# Designing a minibinder for an amoeba's cofilin

How does a small protein grip a helix where oily side chains sit among positive charges? Covering the oily ones is favorable, but stripping water from the charges is costly. That is the problem at this site on the cofilin/actin-depolymerizing factor of Anaeramoeba ignava.

Target: MDAGIRAEDECIKKFNEFKMGNSISYLIYRLSDDLKRIIIEKIGEKEETFEDFVSSFPDESCRYGVYCVNYEIDDGSKRSKIVFFSWNPEKAPTKEKMLFASSRSNFKKQLVGLSVEFAVSDKNEFMIENVIEKVTSKFK

Starting 92-residue binder: SEEEEEEDREAVLIGLRFFKRHLDEEDFRELVRVFRGRSRAGAEEFKRRLRRMAERDGDLDAEDAALIFELAWEYVLKISDEGLEEAIRAVQ

Folding the sequences together gives this model.
């Protein structure tokens, strides 16, 4: 019985560096070419922006991503939440879409400290305002 | 073509593996029965069942389950009986 797609150890190691440090601005994950593993595609440098993050998601292939979103709540307090992104665009191959959907919950569980998930399939909805709205609706 | 049939069978297999992992034995047998029956009414009824299961079970995500079922179903309708049985055997 197949155990499904497995994340490389580096995926978890870099996530923990991203979470605990200040040198990584985001991570982009993809399927390996043989479709058996989740691997790191890109490590965002400290100076990169949310727009750089969004541009890293290709129109024809699925990705996961993590980004740390900063926002302000009603009383002026500032908050920071790690958001998990699942990118499943219409043009992605069917097998890839199915593998990403089937692996998402288990992969997400291995990334300890995620606050919110943002599922997106269209760059028009991949906007910081929508992400903040998702975060604030959960954490108020 | 033979390559196309293999590709279609692999898509069905991905769906079967996901559901084998997430459904109990009784529900998985029902999924297999629905796939074998290849009826739209059966598929729609099972999708409603999946949605209810996901609402009760924190490990089964409703959107993931619905998407995977929809994508696999398109290939279930296309593959041969032999291809479907091969895929089912592979997850048993």
């Amino acid at each position: 019985m197949d155990a499904g797609i497995r994340a490389e150890d580096e995926c978890i190691k870099k996530f923990n560096e991203f979470k605990m440090g200040n040198s990584i601005s985001y991570l982009i994950y993809r399927l390996s070419d043989d479709l058996k593993r989740i691997i790191i595609e890109k490590i965002g440098e400290k100076e990169e922006t949310f727009e750089d993050f969004v541009s890293s998601f290709p129109d024809e292939s699925c990705r996961y991503g993590v980004y740390c979103v900063n926002y302000e709540i009603d009383d002026g307090s500032k908050r920071s939440k790690i958001v998990f992104f699942s990118w499943n665009p219409e043009k992605a191959p069917t097998k890839e879409k199915m593998l990403f959907a089937s692996s998402r919950s288990n992969f997400k569980k291995q990334l300890v400290g995620l606050s919110v998930e943002f599922a997106v399939s269209d760059k028009n909805e991949f906007m910081i305002e929508n992400v903040i709205e998702k975060v604030t609706s959960k954490f108020k | 073509s033979e390559e196309e049939e293999e590709e279609d069978r692999e898509a069905v297999l991905i769906g079967l593996r996901f559901f084998k992992r997430h459904l109990d034995e009784e529900d998985f047998r029902e999924l297999v029965r629905v796939f074998r029956g290849r009826s739209r009414a059966g598929a729609e009824e099972f999708k409603r069942r999946l949605r209810r299961m996901a609402e009760r079970d924190g490990d089964l995500d409703a959107e993931d389950a619905a998407l995977i079922f929809e994508l696999a179903w398109e290939y279930v309708l296309k593959i041969s009986d032999e291809g479907l049985e091969e895929a089912i055997r592979a997850v048993q």

All structures and binding outcomes here are computed, not measured. Each design modifies the best design so far. Mutations are always in the binder, and the residues they contact belong to the target.

## Design 1

R17->E reverses a helix 1 charge that grazes target D2, while L71->M replaces a helix 4 leucine resting on T94, K97 and M98. For predicted binding, the pair is very harmful. No reliable pose emerges, so the cause is unclear, though glutamate could repel D2.

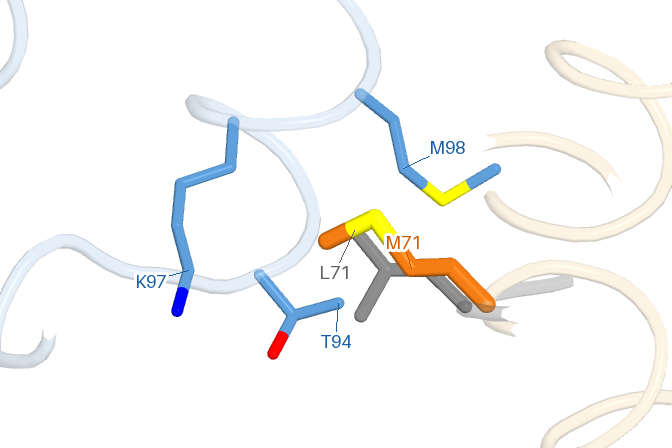
L71->M beside target T94, K97 and M98, with the old side chain gray, the new one orange and the target blue. The close-ups each come from a single predicted structure, whose polar contacts are dashed; the text goes by what most predictions agree on, which may be fewer bonds.

## Design 2

E10->L removes helix 1's salt bridge to target K95, and I68->F enlarges a helix 4 residue lying against A101 and S102. Together they give a badly compromised predicted affinity. The binder cannot be placed confidently; lost charge pairing or crowding could be responsible.

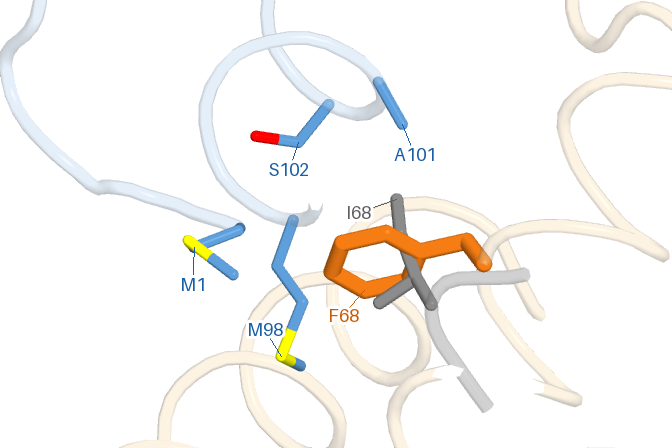
I68->F with target M98, A101 and S102.

## Design 3

R17->H and I68->L alter the contacts with target D2, A101 and S102. In a loop, D59->S and D61->S remove acids that brush K109 and pair with R104, respectively. The binder is predicted to be far looser. Without a dependable pose, the effects cannot be separated.

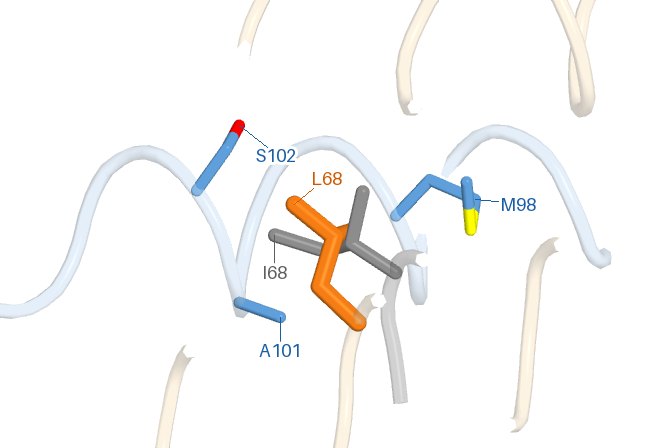
I68->L with target M98, A101 and S102.

## Design 4

I14->E puts an acid where helix 1 meets target K95, M98 and L99, and I68->Q puts an amide over A101 and S102. The modelled association weakens sharply. No convincing complex forms, plausibly because polar groups are costly to bury here.

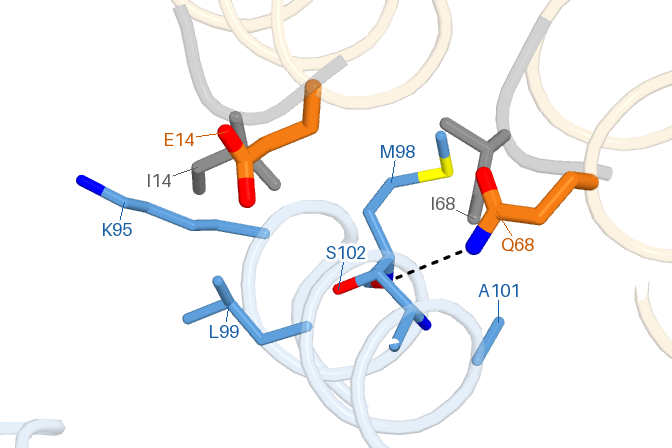
I14->E and I68->Q with target K95, M98, L99, A101 and S102.

## Design 5

A11->L and R17->Y change residues skimming target M98 and D2, while F18->M and Y75->L replace rings on S102 and T94. For predicted binding, the set is inconsequential, and it is not kept.

Binder L11 now covers K95 and M98, Y17 grazes M1, and M18 and L75 retain the old partners. Binder I14 loses its packing, so gains and losses may cancel.

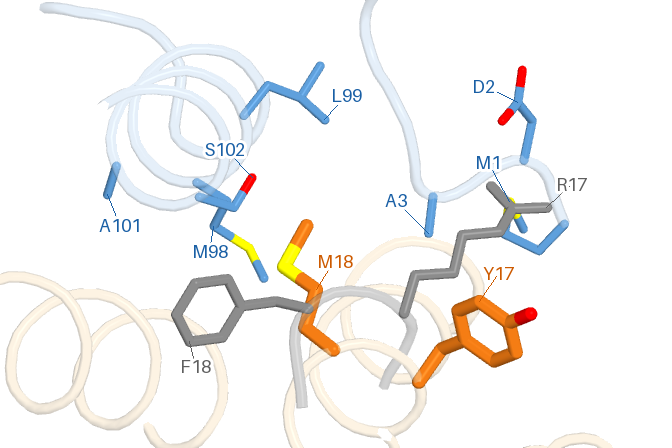
F18->M and R17->Y with target M1, D2 and S102.

## Design 6

E10->R and I14->E change two neighbors of target K95. D59->E lengthens the acid near K109, and D64->E the helix 4 acid that touches A101 and pairs with R104. Expected affinity is severely compromised. The pose is uncertain, but charge repulsion at K95 and a buried glutamate at 14 are plausible causes.

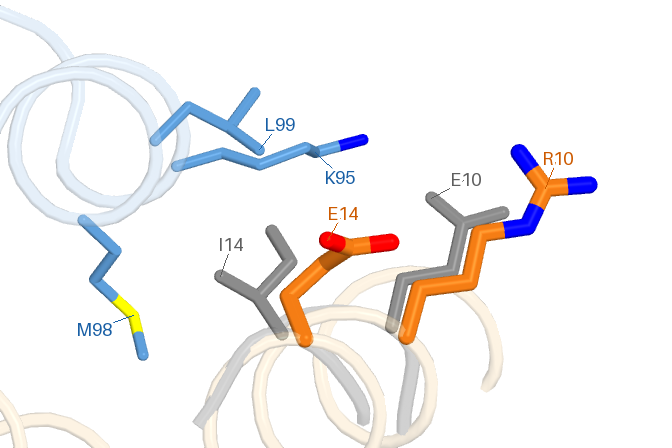
I14->E and E10->R, laid onto the earlier pose, with target K95, M98 and L99.

## Design 7

I14->L and L71->F reshape two contacts with target M98, D64->N neutralizes a partner of R104, and V91->A trims a residue with no steady contact. The prediction is a much looser binder. No trustworthy pose shows which mutation matters.

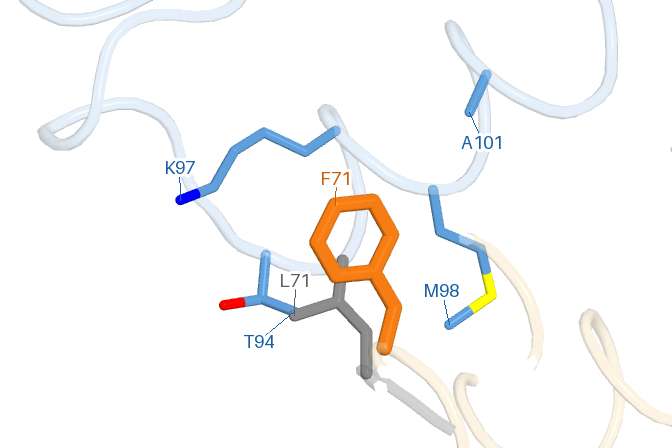
L71->F with target T94, K97, M98 and A101.

## Design 8

A11->L extends a helix 1 residue that only just reaches target M98. A66->L enlarges one on helix 4 with no steady target contact. The modelled association strengthens greatly, making this the best design so far.

Binder L11 settles against K95 and M98, although Y75 loses its packing on T94. L11 probably buries more nonpolar surface, and L66, still off the interface, might stabilize the fold. Neither is tested alone.

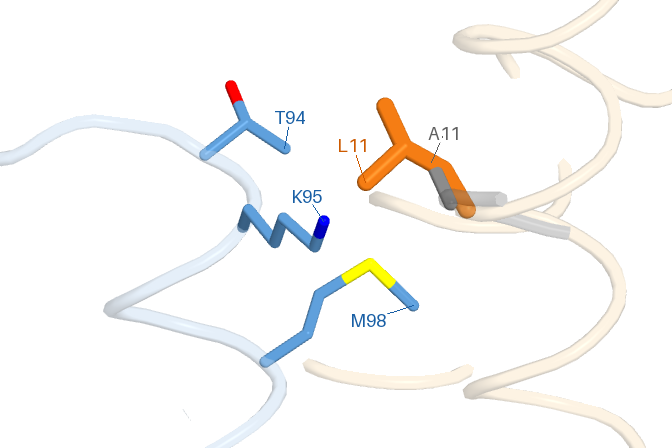
A11->L with target T94, K95 and M98.

## Design 9

R21->K changes a helix 1 residue now only brushing target S102, and D61->S removes a salt bridge to R104. The effect on predicted binding is negligible, and neither is kept. Binder K21 grazes A3 and S61 has no steady partner. Perhaps binder D64 satisfies R104 well enough.

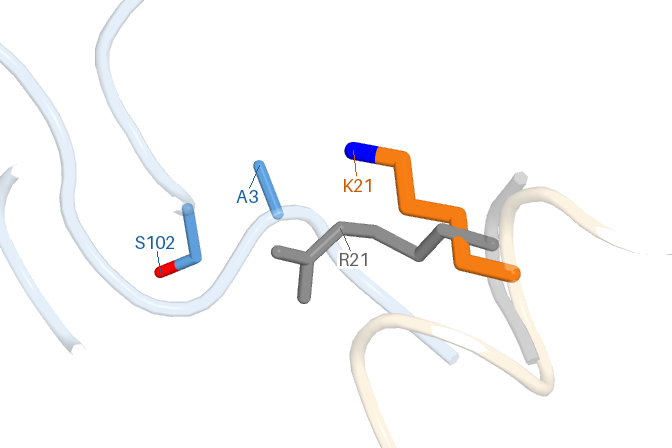
R21->K with target A3 and S102.

## Design 10

F18->Y and R21->K alter neighbors of target S102, D64->L removes an acid from R104, and L71->E puts one over T94 and M98. Computed affinity is heavily compromised.

Yet binder E71 gains a hydrogen bond to T94 and a salt bridge to K97. These may not repay the losses: binder L64 touches R104 without pairing with it, D59 loses a bridge to K109, and I68 leaves S102.

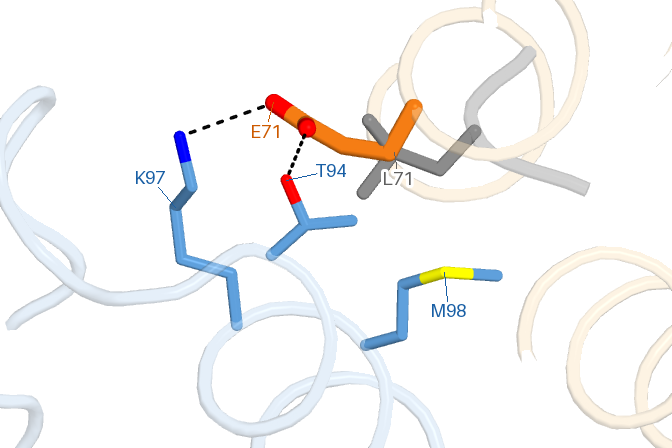
L71->E with target T94, K97 and M98.

## Design 11

I14->M, R17->A and F18->L rework helix 1 where it meets target L99, D2 and S102, while A72->K adds charge at the edge of M98. The binder is expected to be far looser. No pose is reliable, though lysine may sit poorly on this already positive helix.

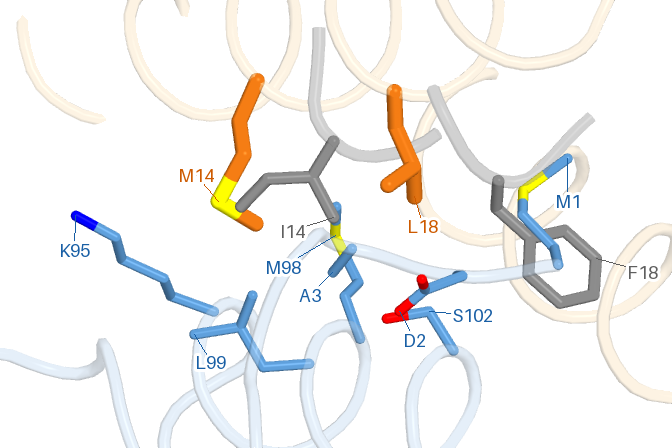
I14->M and F18->L with target K95, M98, L99 and S102.

## Design 12

D61->Y replaces a partner of target R104, and L71->T shrinks the side chain on T94 and M98. The modelled association is essentially unaltered, so neither carries forward.

Binder Y61 lies against R104, S105, K108 and E117, hydrogen bonding to the last, and binder E63 pairs with R104. This may offset T71 reaching only M98.

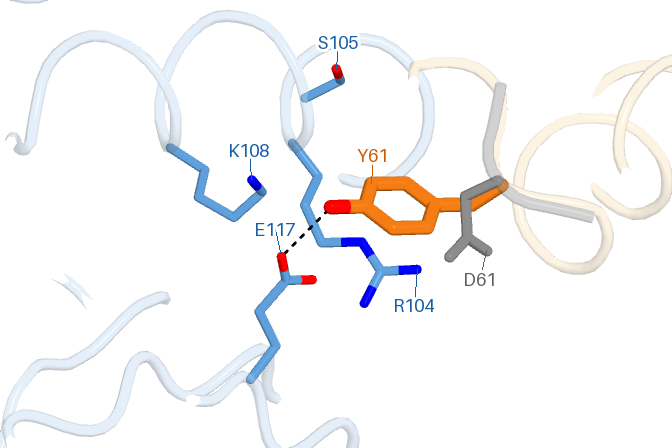
D61->Y with target R104, S105, K108 and E117.

## Design 13

F18->M replaces the ring on target S102, and D64->M the acid at A101 and R104. For predicted binding, this is very harmful.

Binder M18 adds contacts with M98 and L99, while M64 keeps its neighbors but forms no salt bridge. Since design 5 tolerates M18, the missing charge is the likelier cause.

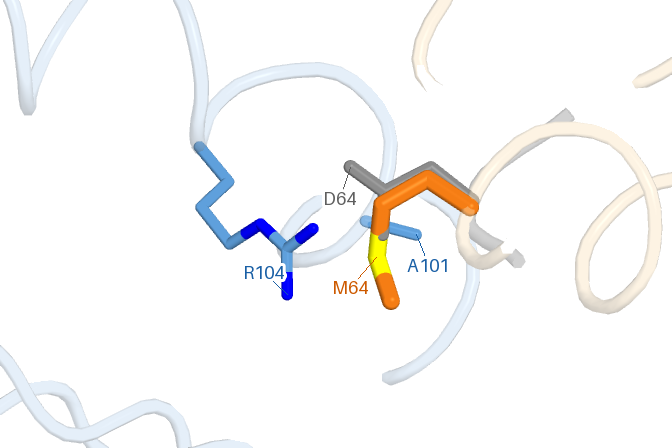
D64->M with target A101 and R104.

## Design 14

I14->R puts a positive charge against target K95, M98 and L99, and D61->Y again removes a bridge to R104. Predicted affinity drops steeply.

Binder Y61 hydrogen bonds to K108 and E117, but R14 and E10 both lose K95. Design 12 tolerates Y61, so arginine repelling K95 is the main suspect.

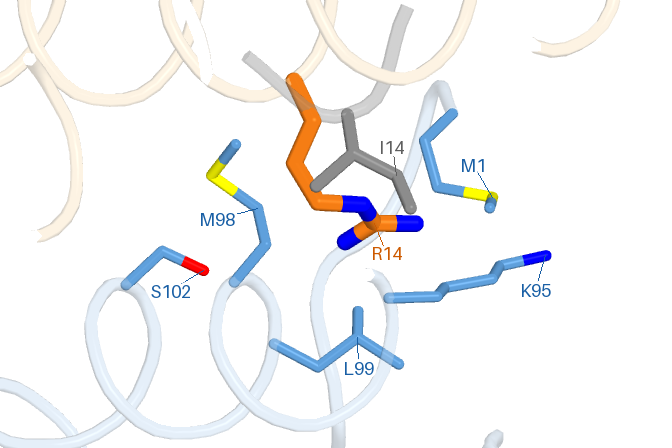
I14->R with target K95, M98 and L99.

## Design 15

G15->A adds a methyl group where helix 1 skims target M98. H22->K, E82->G and A90->E change residues without steady target contacts. The binder is predicted to be tighter, and all four carry forward.

Binder A15 still only skims M98, K22 brushes S105 and N106, and R21 regains a hydrogen bond to the S102 backbone. Alanine may steady the helix, but these modest changes single out no cause.

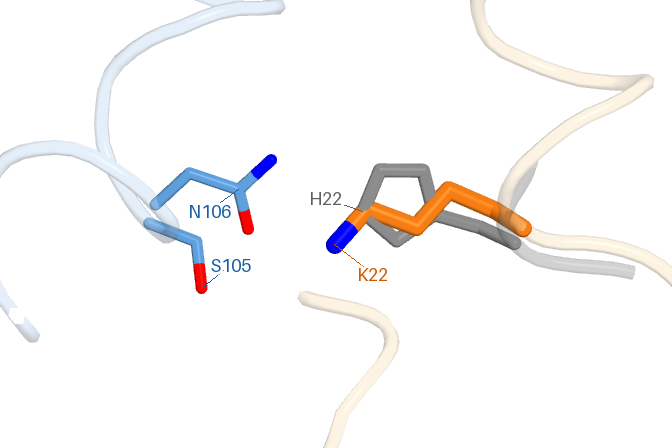
H22->K with target S105 and N106.

## Design 16

L11->W enlarges the contact with target K95 and M98, and R21->T shortens the residue bonded to S102. The computed association weakens greatly.

Binder W11 also reaches L99, but I14 loses K95 and L99, E10 loses its salt bridge, and T21 has no steady contact. The bulky ring may displace its neighbors.

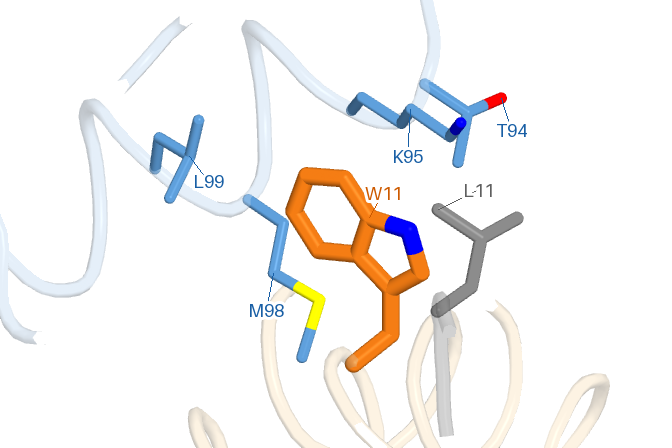
L11->W with target T94, K95, M98 and L99.

## Design 17

L11->A, A15->G, K22->H and L66->A restore starting residues: two by target M98, one near S105 and N106, and one off the interface. The prediction is a much looser binder.

Binder A11 scarcely reaches K95 and M98, and H22 loses contact. The remaining G82 and E90 evidently cannot sustain the earlier gains alone.

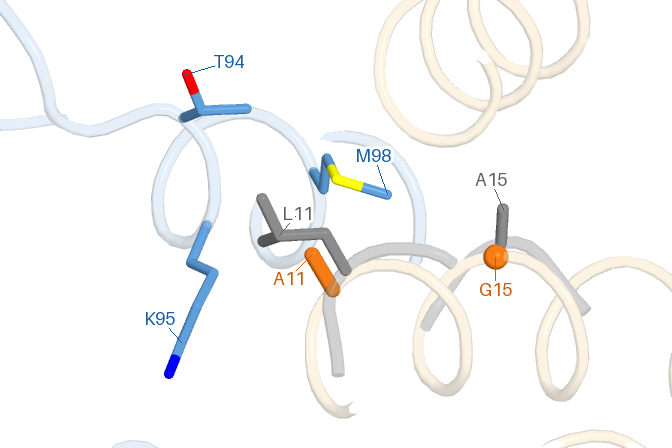
L11->A and A15->G with target T94, K95 and M98.

## Design 18

L71->I moves the branch point of the side chain on target T94, K97 and M98, and A72->R adds a long cation beside M98. Predicted binding suffers badly, with no credible pose. As in design 11, positive charge at 72 is a suspect, though never isolated.

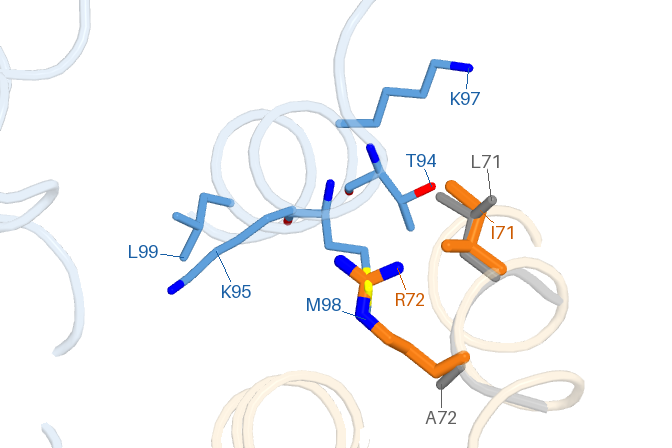
L71->I and A72->R, laid onto the earlier pose, with target T94, K95, K97 and M98.

## Design 19

L71->F places a ring over target T94, K97 and M98, and Y75->A removes one that grazes T94. Predicted affinity improves, and both are kept.

Binder F71 holds all three partners and L11 gains T94, although A75 has no steady contact and R21 loses its hydrogen bond. Removing tyrosine one turn away may make room for phenylalanine; alternatively, design 7's other mutations may mask its value there.

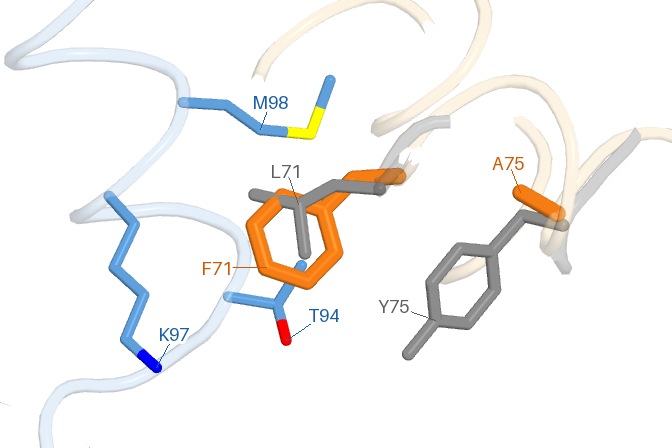
L71->F and Y75->A with target T94, K97 and M98.

## What this target wants

Design 19 is the best overall, with far better predicted binding than the start. It carries A11->L, G15->A, H22->K, A66->L, L71->F, Y75->A, E82->G and A90->E.

Final binder: SEEEEEEDRELVLIALRFFKRKLDEEDFRELVRVFRGRSRAGAEEFKRRLRRMAERDGDLDAEDALLIFEFAWEAVLKISDGGLEEAIREVQ

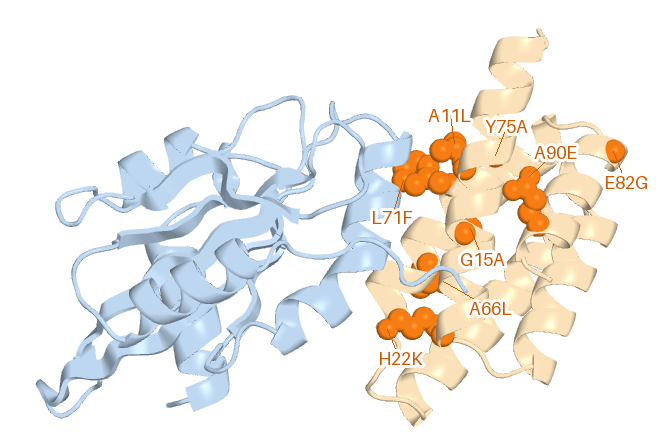
The final complex, with the target pale blue, the binder pale orange and side chains that differ from the start as orange spheres.

The predictions favor a nonpolar cradle around target M98, built from binder L11, I14, L67, I68 and F71, with F18 against target S102. Around it, they favor complementary charges: binder E10 with target K95, D59 with K109, D61 and D64 with R104, and R17 with D2. Of the two acids at R104, D61 appears replaceable, whereas every design that changes D64 fares much worse.

The predictions disfavor designs with charge at binder position 14, a cation at 72, tryptophan at 11, or replacements for E10 or I68, though these mutations always arrive with others. Extra contacts are not enough: the favored designs fill space around target M98 while keeping the surrounding salt bridges intact.